The starting design was a nanobody (VHH) modelled against an antibiotic biosynthesis monooxygenase from Actinomycetota. All structures and binding effects described here are computed estimates and would have to be confirmed by experiment.

Target sequence: MTVVLAVTWVAREGEGDAVAALLRQLMPLSRAEPGCLQYDAHRDPEEPNTFFLFERYADDDALDAHSGSDYFRELVLGQALPLLASRQRTTLTPLT

Starting nanobody sequence: EVQLVESGGGLVQAGGSLRLSCVASGIILRTHILAWYRQPPGNERDWVATISGDTKFYADSVKGRFTVSRDNAKNTLYLQMNSLEPEDTATYYCWDFQDDIWGQGTLVTVSS

Residues are numbered sequentially along each chain, not by an antibody scheme. The nanobody lay across a helical stretch of the target and a neighboring strand. In CDR1, I33 rested on target F72 and L77. In CDR2, S52 hydrogen-bonded to target R73, and F57 covered target R73, L77 and G78. CDR3 set W95 against target L81 and R87 and F97 against target F72, V76, L77, L81 and R87, while its Q98 and D100 made hydrogen bonds with target R89. From the framework, W47 met target P82, and target R12 received a backbone hydrogen bond from R45 and a salt bridge from D46. Each candidate was built from, and compared with, the incumbent, the best design up to that point.

The first swap, F to Y at position 97 in CDR3, was predicted to improve binding. Tyrosine kept phenylalanine's contacts with target F72, V76, L77, L81 and R87, and added hydrogen bonds to R87, including one involving backbone. A ring bearing a hydroxyl plausibly suited a hydrophobic patch with a polar rim. This candidate became the incumbent.

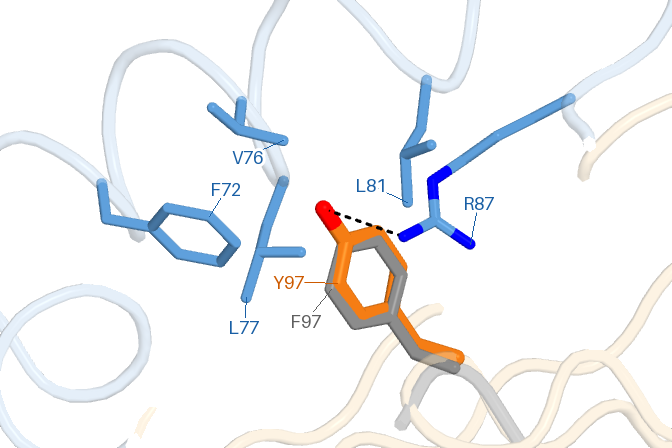
F to Y at binder position 97, with the old side chain in gray, the new one in orange, and target F72, V76, L77, L81 and R87 in blue. Dashes in these pictures mark polar contacts in a single prediction; some don't hold up in repeat predictions, and the text doesn't count them.

Combining G to Q at position 53 in CDR2 with Q to E at position 98 in CDR3 gave a predicted loss. Binder G53 had grazed target R73, whereas glutamine found no stable partner. Binder E98 kept the backbone hydrogen bond to target R89 but formed no salt bridge, despite its complementary charge. Binder T50 also lost a contact it had made with target L77. Neither swap was kept.

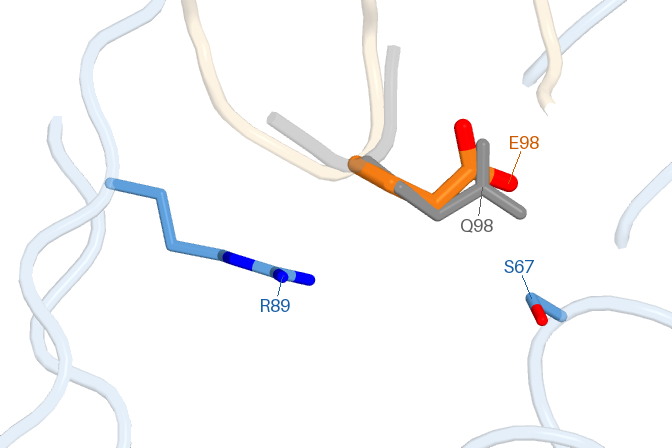
Q to E at binder position 98, with target S67 and R89.

S to T at position 52, together with Y to L at position 97, was far inferior by the score. Threonine leaned on target L77 instead of hydrogen-bonding to R73. Leucine still reached target F72 and R87, but gave up V76, L77, L81 and the hydrogen bonds to R87. New contacts from binder W47 and D100 evidently did not compensate, and the cost could not be divided between the swaps.

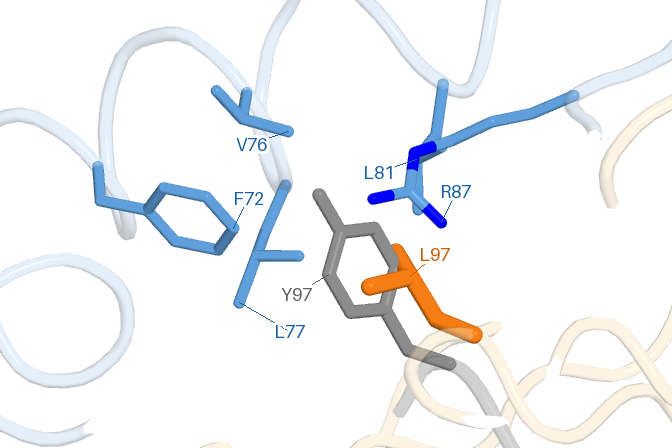
Y to L at binder position 97, with target F72, V76, L77, L81 and R87.

Y to R at position 97, made alone, was predicted to impair binding severely. The nanobody could no longer be placed reliably on the target. Putting a positive charge into a largely hydrophobic site beside target R87 was a likely cause.

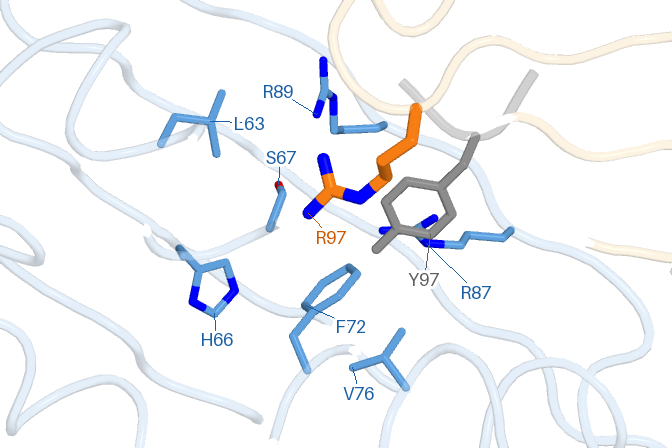
Y to R at binder position 97, among target L63, H66, S67, F72, V76, R87 and R89.

Changing D to N at position 100 in CDR3 left predicted binding essentially unchanged. In the incumbent, the aspartate only brushed target R87, Q88 and R89, while asparagine hydrogen-bonded to Q88. The negative charge thus seemed dispensable, although the new bond brought no evident benefit. The incumbent stayed.

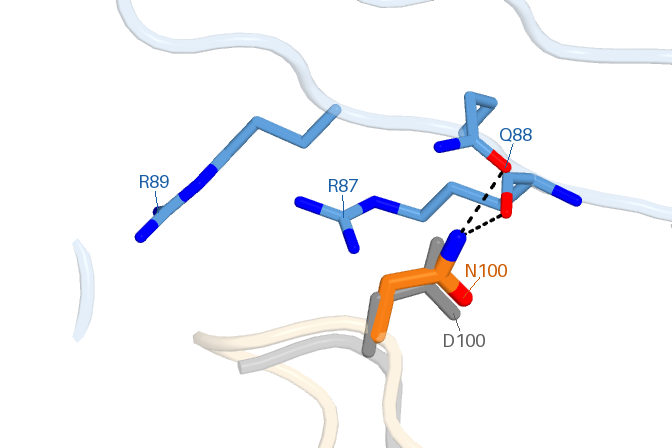
D to N at binder position 100, with target R87, Q88 and R89.

A large predicted loss followed G to K at position 53 paired with Y to F at position 97. Lysine made no lasting contact. Phenylalanine kept the backbone hydrogen bond to target R87, but lost the other bond to that residue and the contact with L77. Binder S52 also lost its hydrogen bond to target R73, and binder T50 left target L77. The reversal at position 97 probably explained part of the loss, and a lysine near target R73 may have added to it.

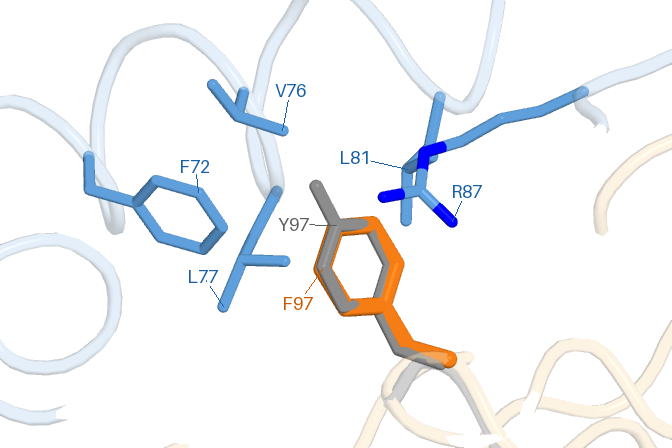
Y to F at binder position 97, with target F72, V76, L77, L81 and R87.

With Y to H at position 97, the candidate was much inferior by the score, and its placement was uncertain. Histidine is aromatic, but its smaller, more polar ring probably could not cover the hydrophobic patch as tyrosine or phenylalanine did.

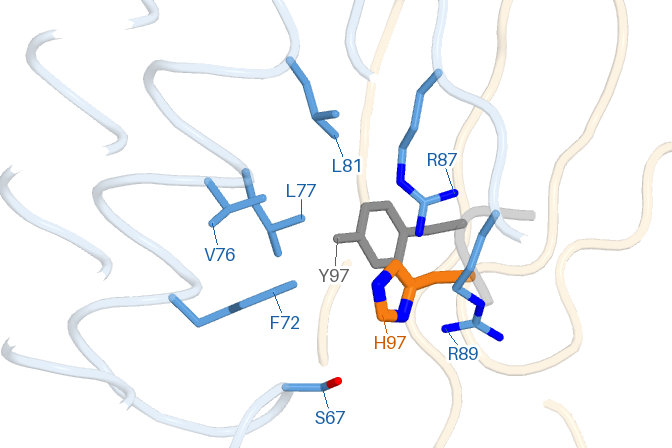
Y to H at binder position 97, among target S67, F72, V76, L77, L81, R87 and R89.

I to L at position 33 and T to I at position 50 together produced a steep predicted loss. Both original residues had touched target L77, and I33 had also touched target F72. No dependable binding mode emerged, so the contacts offered no explanation, but more hydrophobic bulk was not automatically helpful here.

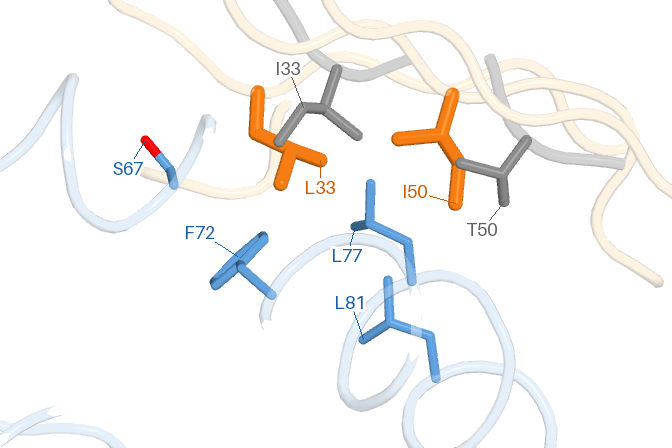
I to L at binder position 33 and T to I at position 50, with target S67, F72, L77 and L81.

The next candidate carried T to P at position 50 and G to P at position 53, and was predicted to bind far more weakly. Its position on the target was unresolved. Proline restricts the backbone and lacks an amide hydrogen, so either swap could have distorted the CDR2 segment that faced target R73 and L77.

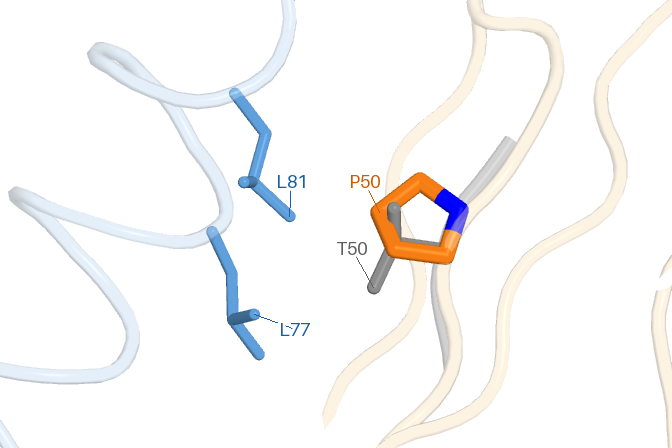
T to P at binder position 50, with target L77 and L81.

T to D at position 55 in CDR2, with Y to Q at position 97, was also far inferior by the score. Binder T55 had lain against target R73, but without a trustworthy model of the complex there was no evidence that aspartate paired with it. Removal of the ring at position 97 was a plausible cause, though not one isolated here.

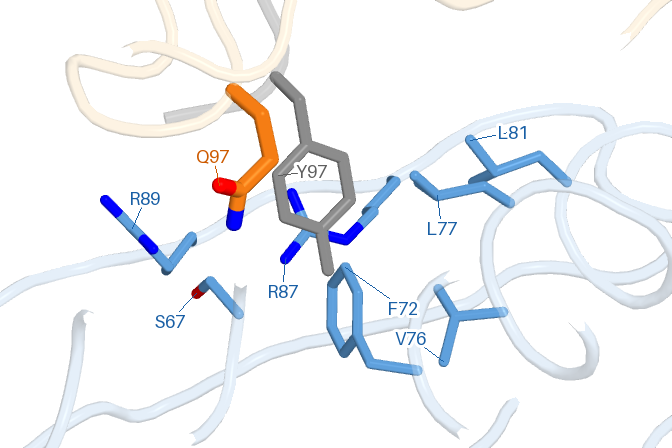
Y to Q at binder position 97, among target S67, F72, V76, L77, L81, R87 and R89.

Swapping F to Q at position 57 was predicted to impair binding greatly. Phenylalanine had spanned target R73, L77 and G78, whereas glutamine reached only L77, and binder T50 lost its hold on that leucine. A flat ring probably fitted the surface opened by the target's glycine better than a flexible polar chain did.

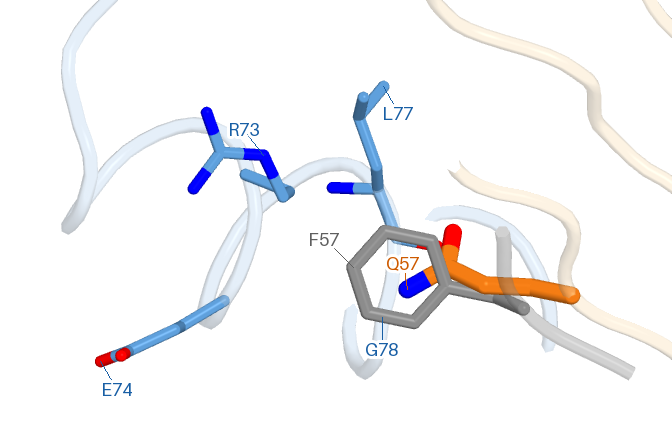
F to Q at binder position 57, with target R73, E74, L77 and G78.

S to G at position 52 brought a large predicted loss. Serine had both hydrogen-bonded to and nestled against target R73, and glycine kept neither interaction. Added contacts between binder D100 and target R89 did not offset this, suggesting that the small hydroxyl side chain was an important anchor.

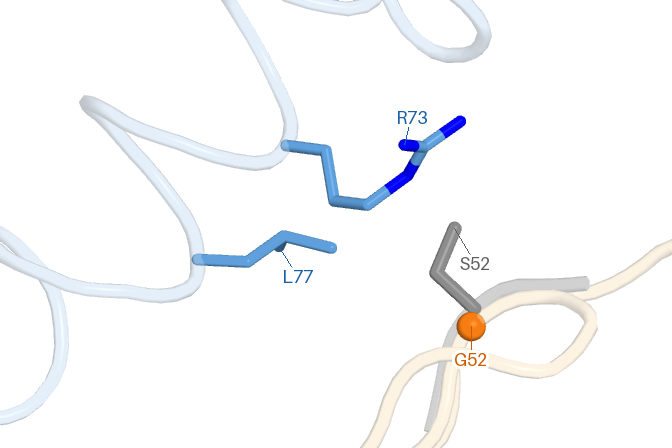
S to G at binder position 52, with target R73 and L77.

T to S at position 50 was inferior by the score. Without threonine's methyl group, the residue left target L77 and only skimmed L81, and binder Y97 lost its own contact with target L81. Packing appeared to have loosened, and the incumbent still differed from the start only by Y97.

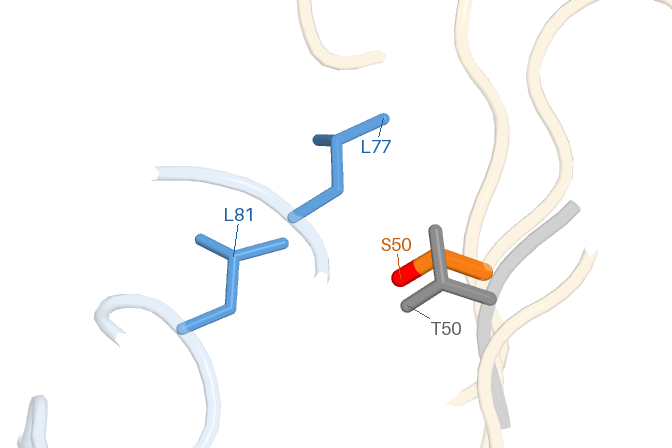
T to S at binder position 50, with target L77 and L81.

I to N at position 33, combined with D to T at position 100, yielded a predicted gain. Asparagine gave up target F72 but stayed on L77 and hydrogen-bonded to the backbone of S67, consistent with a site at the polar edge of the patch. Threonine settled against target R89, and binder S52 gained a backbone hydrogen bond to target R73. Neither swap could be credited alone, and both passed into the new incumbent.

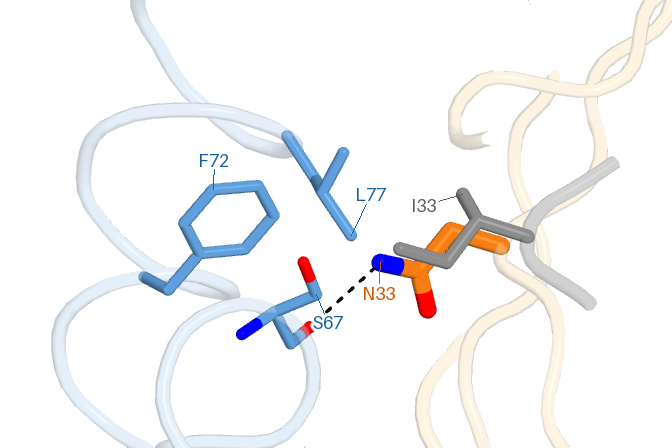
I to N at binder position 33, with target S67, F72 and L77.

On this incumbent, T to S at position 50 made no appreciable difference to the score. Serine now replaced threonine's packing against target L77 with a hydrogen bond to that residue's backbone, and binder W47 gained contact with target L81. These interactions may have repaid the missing methyl group, so the cost of the swap seemed to depend on its surroundings. Threonine was retained.

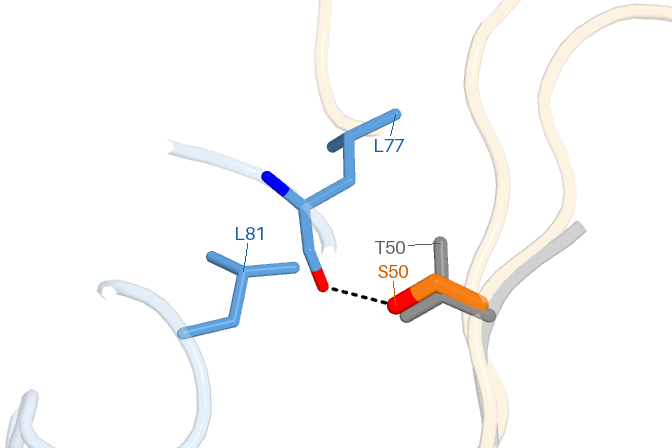
T to S at binder position 50 in the design carrying N33 and T100, with target L77 and L81.

Q to H at position 98, with D to T at position 99 in CDR3, was superior by the score. Histidine preserved the backbone hydrogen bond to target R89, and added both packing and a further hydrogen bond to that arginine. Binder position 99 had no persistent target contact before or after. The contacts pointed to histidine, but an indirect effect of removing the aspartate could not be excluded. Both swaps were kept.

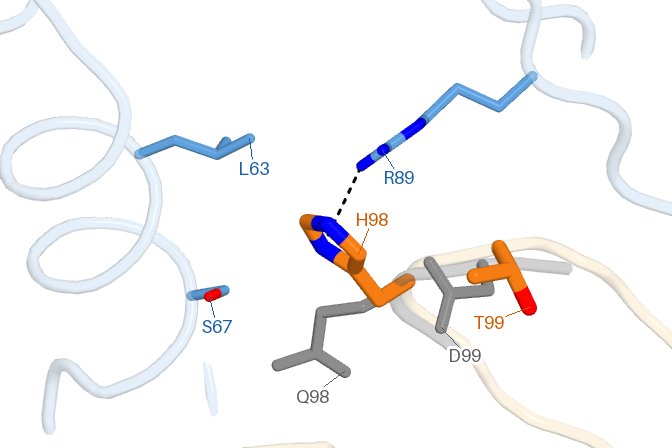
Q to H at binder position 98 and D to T at position 99, with target L63, S67 and R89.

That candidate was the best overall. Carrying N33, Y97, H98, T99 and T100, it was far superior to the starting design by the score, and its interface was predicted with confidence.

Final nanobody sequence: EVQLVESGGGLVQAGGSLRLSCVASGIILRTHNLAWYRQPPGNERDWVATISGDTKFYADSVKGRFTVSRDNAKNTLYLQMNSLEPEDTATYYCWDYHTTIWGQGTLVTVSS

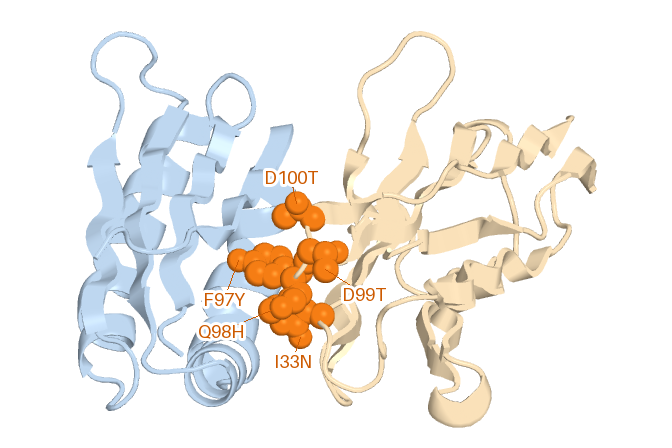
The final complex, with the target in pale blue, the binder in pale orange, and side chains that differ from the start as orange spheres.

Overall, the predictions favored a binder that covered the target's hydrophobic patch of F72, V76, L77 and L81 while hydrogen-bonding to the surrounding R73, R87 and R89. Binder position 97 called for a large aromatic ring, preferably tyrosine. Position 57 favored phenylalanine over the target helix, and position 52 a serine reaching target R73. Threonine was the safer choice at position 50, with serine tolerated in one context. Binder N33, H98 and T100 suited the polar margins, although each was adopted as part of a pair. Binder R45, D46, W47 and W95 kept their contacts from start to finish but were never varied.

The predictions argued against arginine or histidine at binder position 97, glutamine at 57 and glycine at 52. Less certainly, because the swaps came in pairs, they disfavored leucine or glutamine at 97, threonine at 52, replacement of G53, leucine at 33, and isoleucine or proline at 50. Despite the target's arginines, neither candidate that added an acidic residue gave a predicted gain.